# Nanobody design against PqqA binding protein

The target is PqqA binding protein from Pseudomonadota: MTTPVAADACPRVSRRFRLQWEDAQNAWVLLYPEGMVKLNQSAGEILRRCDGSRTVSAIVADLEQAFGASGLADDVAKFLELARAQQWVEL

The starting nanobody, numbered sequentially rather than by an antibody scheme: QLQLVESGGGLVQAGGSLRLSCTASGSSPIMGWFRQGPGKEREFVAYIPGGGGITYYADSVKGRFTISRDNAKNTLYLQMNSLKSEDTAVYYCAAPKGFLSNEKVWGKGTRVTVSS

Structure prediction before any mutation:
């Protein structure tokens, strides 16, 4: 069952994974015991803000400021739905 | 569609400096530089978020190259110092087609040749 990610949810990268910038891949990756997930640049930037202490709305505001952009809320929410389904993040 | 045009490439002696520019037809939340050396695959050099977030560099250029941007001019820069022959490449400006897109828009490239 898939539920839309609420703006007041506080996502946290699952402790199964270690998020890091991987020089050999020139990309953000999620490391786990059996392997690695390669992320695009924006996915890594979203996940590095998912520390359990920030609401989705706060993450969106921080990203819009850091990237000089507006209207990222839908992109972030859709990404977090995927990330939850993949068990990359916990809400 | 966003259009990207690089300039500033040329011939430079090893140890020298060069500054590349990329003019964009509009704003992008992420911009970056890639390069392709002779007989090699295109590789990441650096990227910068539009609002002053953290910049990232390939290990091979850390401490020597600096990425920056001027949002008022929609212009991306790459300051290249302490150039080595290994830096010889065509340098490409790039931006993602959308914030979460894996597809990129590319410039035409500008050639940098570092002579020993």

All structures and binding effects here are computed predictions, and none has been tested by experiment.

1. Bottom line on Y47L: improved predicted binding. The binder's Tyr47 lies against target Trp21 and Gln41 and hydrogen-bonds to Glu45, whereas leucine keeps only the Gln41 contact. Elsewhere, binder Tyr56 gains a hydrogen bond to target Trp28, and binder Phe44 parts from target Trp21. The smaller side chain may let its neighbors settle more favorably, though the contacts alone do not explain the gain. Y47L is carried forward in the running best.

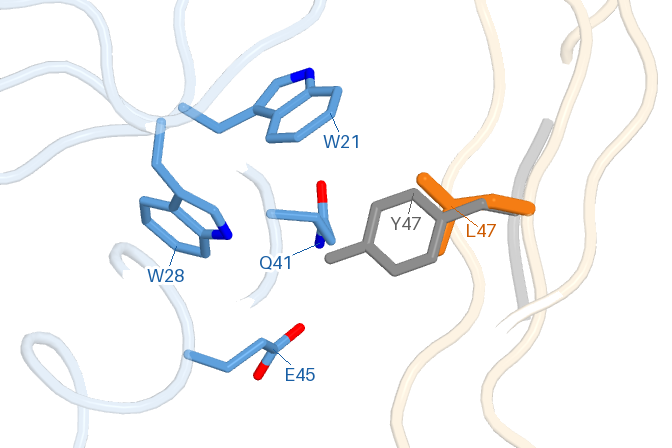
Y47L, with the old side chain in gray, the new one in orange and target Trp21, Trp28, Gln41 and Glu45 in blue. Each close-up shows one of several predicted models, with close polar atoms joined by dashes; the text goes by what most predictions agree on, which may be fewer bonds.

2. In terms of predicted binding, F99H makes the binder far inferior to the running best. The binder's Phe99 rests among target Ser42, Phe67 and Leu72, with its backbone hydrogen-bonded to Ser42. With histidine, the binder cannot be placed reliably on the target. A smaller, polar ring is probably a poor partner for this largely hydrophobic patch.

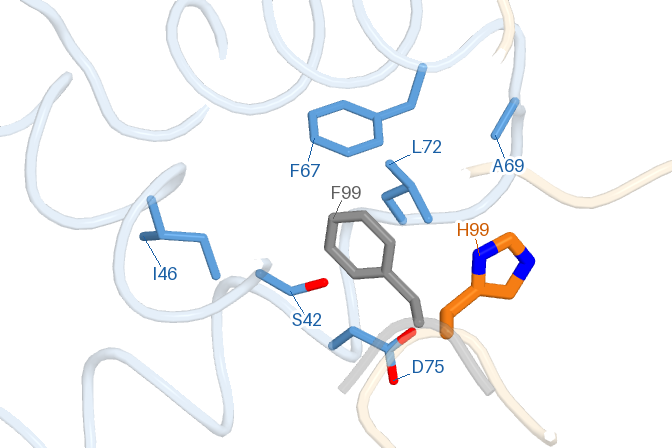
F99H laid onto the earlier design's pose, with target Ser42, Ile46, Phe67, Ala69, Leu72 and Asp75.

3. For the S101M variant, the predicted strength of binding shrinks sharply. The binder's Ser101 only grazes target Asn40, yet the methionine variant yields no dependable complex. So slight a contact does not explain the loss. A small polar residue may be needed to shape the loop that presents binder Phe99 and Leu100.

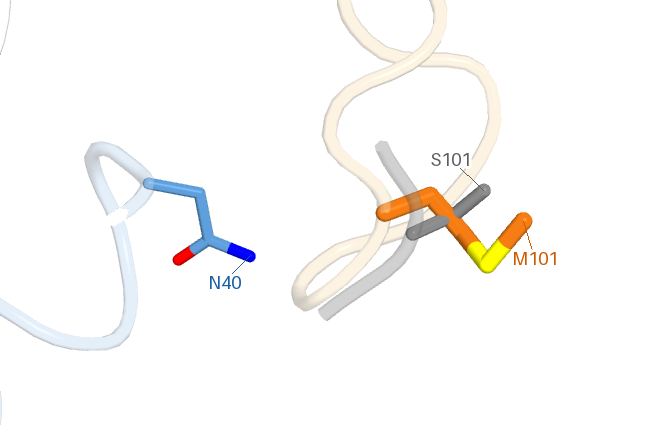
S101M shown with target Asn40.

4. Bottom line on G50E: much poorer predicted binding. The binder's Gly50 just brushes target Ala66, Phe67 and Gly68, and with glutamate the binding geometry becomes uncertain. Glycine fits tight spaces and allows unusual backbone angles, so a long, charged side chain may crowd the target or distort the binder's loop.

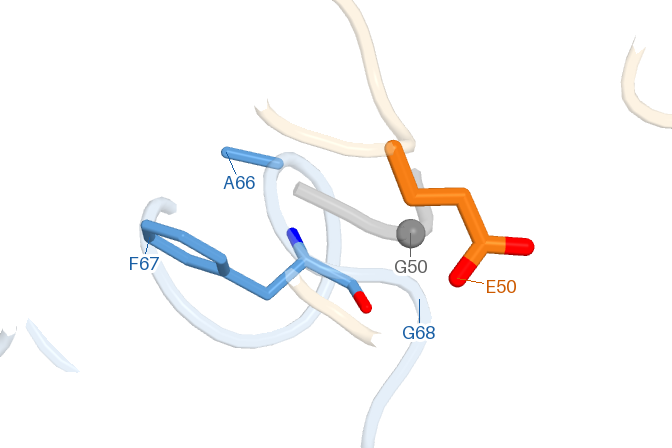
G50E shown with target Ala66, Phe67 and Gly68.

5. In terms of binding the target, I54A is expected to leave the binder on par with the running best. The binder's Ile54 makes only glancing contact with target Arg48, and alanine has no consistent partner. The isoleucine side chain thus appears to contribute little to the interface. The change is not kept.

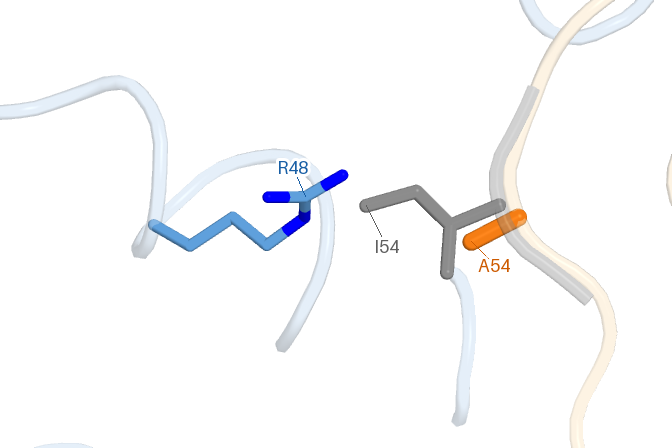
I54A shown with target Arg48.

6. For the I54Y variant, modeled binding weakens. Tyrosine finds no lasting contact to replace the faint one with target Arg48, and binder Gly52 and Gly53 lose their backbone hydrogen bonds to target Ala66. Since alanine is tolerated here, the likelier problem is the bulky ring disturbing the adjacent loop, rather than the removal of isoleucine.

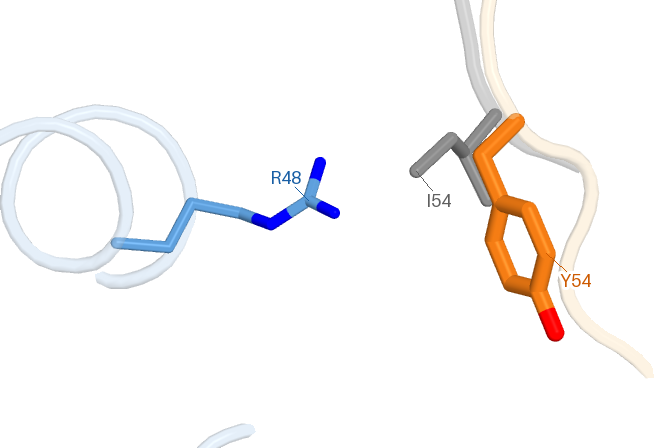
I54Y shown with target Arg48.

7. Bottom line on G51R: much poorer computed binding. The backbone of binder Gly51 hydrogen-bonds to the backbone of target Ala66, while the arginine variant has no trustworthy placement. Such a bond brings the two main chains close together, which plausibly leaves little room for a side chain.

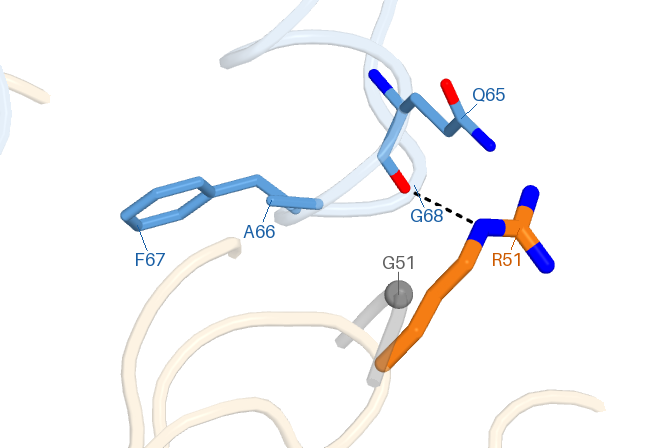
G51R shown with target Gln65, Ala66, Phe67 and Gly68.

8. G50I is predicted to make the binder far inferior to the running best. The light contact of binder Gly50 with target Ala66, Phe67 and Gly68 again gives way to an unresolved complex. A hydrophobic replacement fares as a charged one does, which suggests that size or backbone freedom matters here more than polarity.

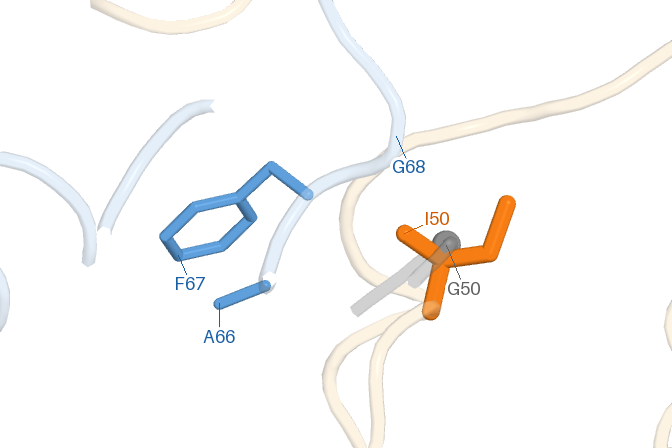
G50I shown with target Ala66, Phe67 and Gly68.

9. For the P29I variant, the expected strength of binding shrinks. Both proline and isoleucine lean on target Phe67. Binder Phe44 regains target Trp21 and binder Phe99 picks up target Ile46 and Asp75, but binder Leu100 loses its packing against target Ser42. The added contacts do not translate into a better design. Isoleucine, which branches next to the backbone, may suit this loop less well than proline.

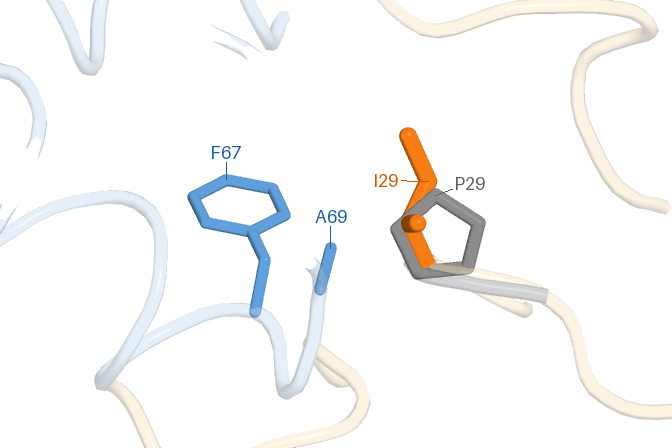
P29I shown with target Phe67 and Ala69.

10. Bottom line on G52M: predicted binding essentially unaffected. Methionine retains the backbone hydrogen bond from binder Gly52 to target Ala66, and it also rests against target Gln65 and bonds to its backbone. This position evidently has room for a side chain, although the extra contacts bring no clear benefit. The running best keeps Gly52.

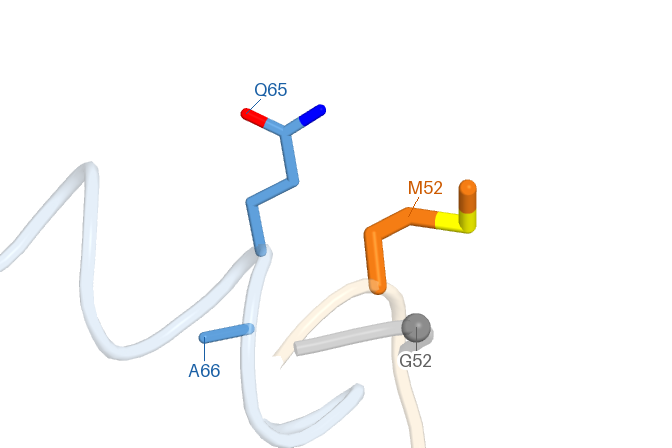
G52M shown with target Gln65 and Ala66.

11. In terms of modeled binding, P29V makes the binder inferior to the running best. Valine preserves proline's contact with target Phe67, and binder Phe99 gains target Asp75. However, binder Gly52 and Gly53 lose their backbone bonds to target Ala66, and binder Leu100 slips off target Ser42. Isoleucine causes that last loss too, hinting that beta-branched residues at position 29 shift how the binder sits.

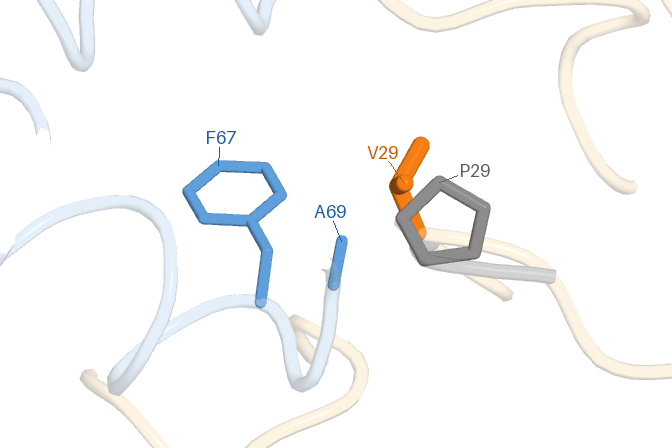
P29V shown with target Phe67 and Ala69.

12. For the F99Y variant, the computed strength of binding falls steeply. Tyrosine adds only a hydroxyl to the binder ring that sits against target Ser42, Phe67 and Leu72, yet no credible bound arrangement emerges. Together with the histidine result, this points to a snug, nonpolar site that accommodates polar ring groups poorly.

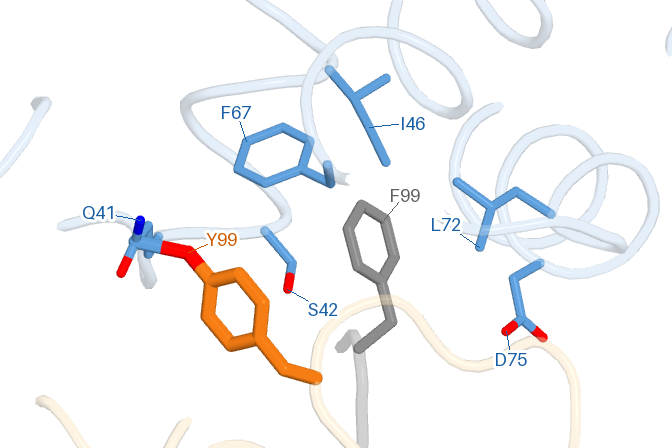
F99Y shown with target Gln41, Ser42, Ile46, Phe67, Leu72 and Asp75.

13. Bottom line on I30V: much poorer predicted binding. The binder's Ile30 spans target Gln41 and Phe67, while valine, a carbon shorter, reaches only Phe67. The hydrogen bonds from binder Gly52 to target Ala66 and from binder Tyr56 to target Trp28 also disappear. The full length of isoleucine seems necessary to bridge these two parts of the target.

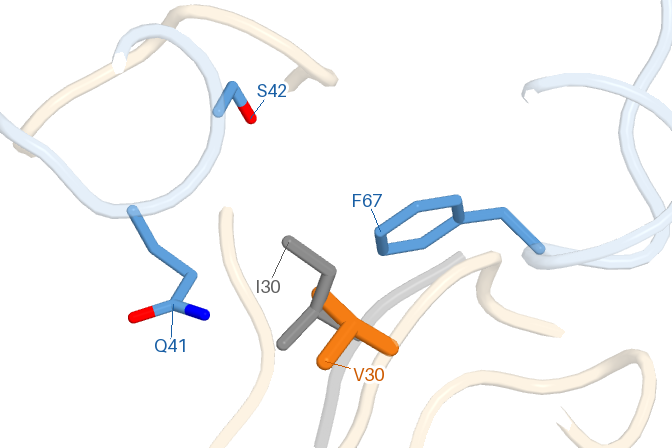
I30V shown with target Gln41, Ser42 and Phe67.

14. In terms of expected binding, P29Y leaves the binder on par with the running best. Tyrosine trades proline's contact with target Phe67 for Ala69 and Leu72. Binder Phe99 gains target Asp75, while binder Gly52 and Gly53 lose their backbone bonds to target Ala66. Unlike isoleucine and valine, tyrosine is not beta-branched and leaves binder Leu100 against target Ser42, which may be why it is tolerated. Pro29 stays.

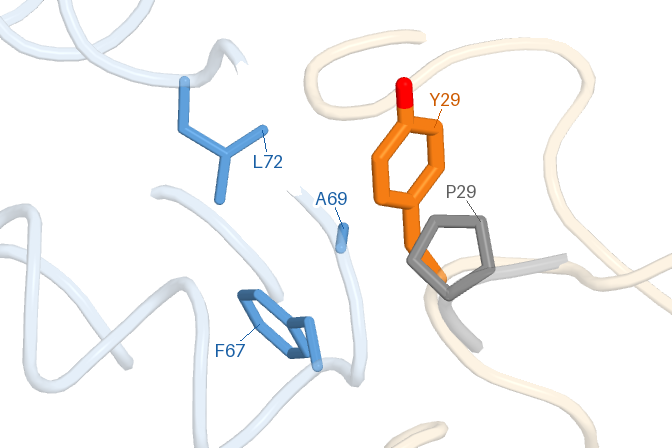
P29Y shown with target Phe67, Ala69 and Leu72.

15. For the L100Q variant, predicted binding weakens greatly. The binder's Leu100 nestles against target Ser42 and Asp75, and its backbone hydrogen-bonds to Asn40. With glutamine, the binder has no well-defined position on the target. Although those partners are polar, the site seems to favor nonpolar bulk, perhaps because an amide would shed water without finding replacement hydrogen bonds.

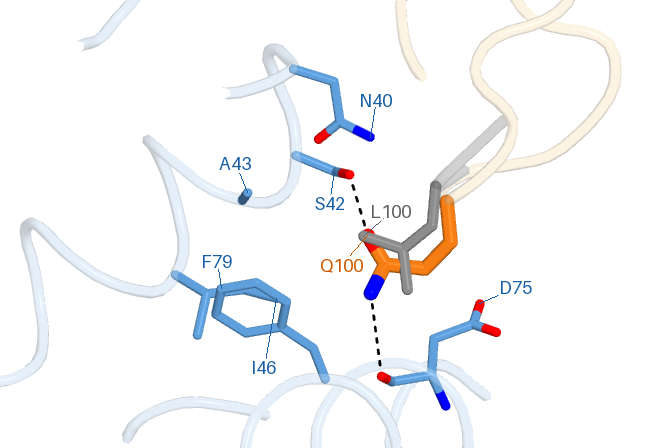
L100Q shown with target Asn40, Ser42, Ala43, Ile46, Asp75 and Phe79.

16. Bottom line on G51A: much poorer modeled binding. Alanine keeps glycine's backbone bond to target Ala66 and also presses against that residue, but binder Gly52 and Gly53 lose their own bonds to it. P29Y gives up the same bonds at no evident cost, so they are unlikely to be the whole explanation. With both arginine and alanine faring badly, position 51 appears to need glycine's size or flexibility.

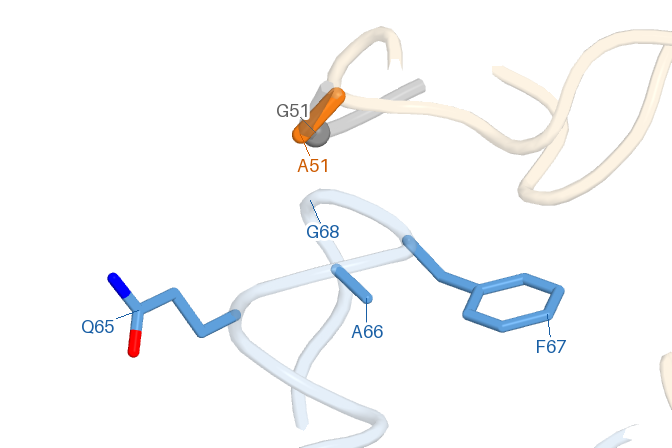
G51A shown with target Gln65, Ala66, Phe67 and Gly68.

17. In terms of binding the target, P49Y is predicted to make the binder superior to the running best. The binder's Pro49 contacts only target Phe67. Tyrosine keeps that contact and extends to target Gln41 and Glu45, lying against both and hydrogen-bonding to each. Binder Phe99 also gains target Asp75. These additions probably outweigh the hydrogen bonds lost between binder Gly52 and Gly53 and target Ala66, and between binder Tyr56 and target Trp28. The change is kept.

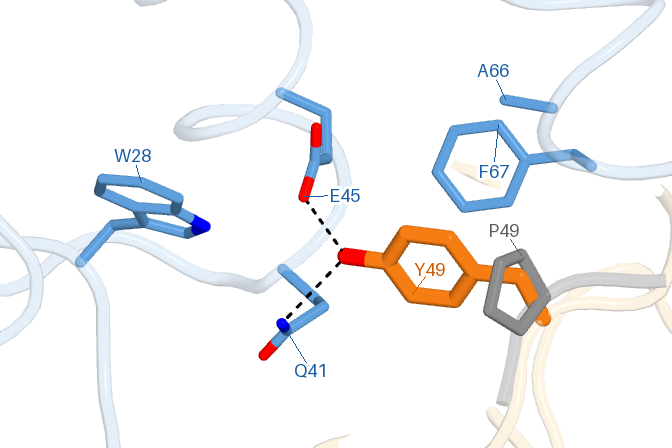
P49Y shown with target Trp28, Gln41, Glu45, Ala66 and Phe67.

The best design overall combines Y47L and P49Y, has a confidently modeled interface and is predicted to bind far better than the starting nanobody: QLQLVESGGGLVQAGGSLRLSCTASGSSPIMGWFRQGPGKEREFVALIYGGGGITYYADSVKGRFTISRDNAKNTLYLQMNSLKSEDTAVYYCAAPKGFLSNEKVWGKGTRVTVSS

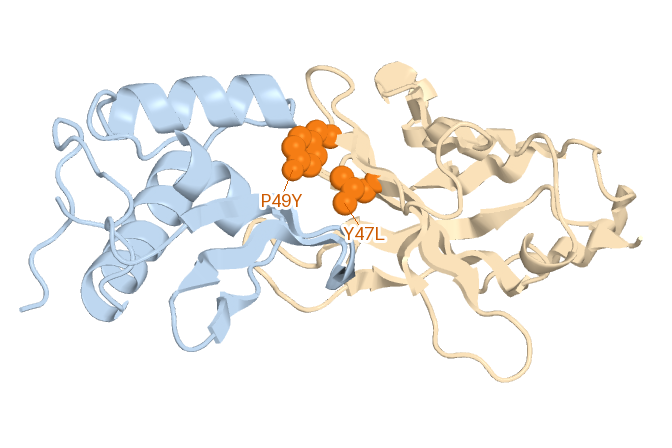
The final complex, with the target in pale blue, the binder in pale orange and the Y47L and P49Y side chains as orange spheres.

Against this target, the predictions favor a binder that surrounds target Phe67 with nonpolar side chains, here Pro29, Ile30, Phe99 and the ring of Tyr49. They favor phenylalanine at binder position 99 and leucine at 100, whose backbones also bond to target Ser42 and Asn40 respectively, and the full reach of isoleucine at 30. Near target Gln41 and Glu45, they prefer leucine at binder position 47 and, in that background, a tyrosine at 49 that supplies both packing and hydrogen bonds. Glycine is favored at binder positions 50 and 51, beside the backbone of target Ala66. Binder Tyr56 and Asn102 add hydrogen bonds to target Glu45 and Asn40 respectively, though no variant tests them.

On the binder, the predictions argue against polar replacements at 99 and 100, side chains at 50 and 51, beta-branched residues at 29, valine at 30, tyrosine at 54 and methionine at 101. They tolerate tyrosine at 29, methionine at 52 and alanine at 54, but show no clear gain from any of them.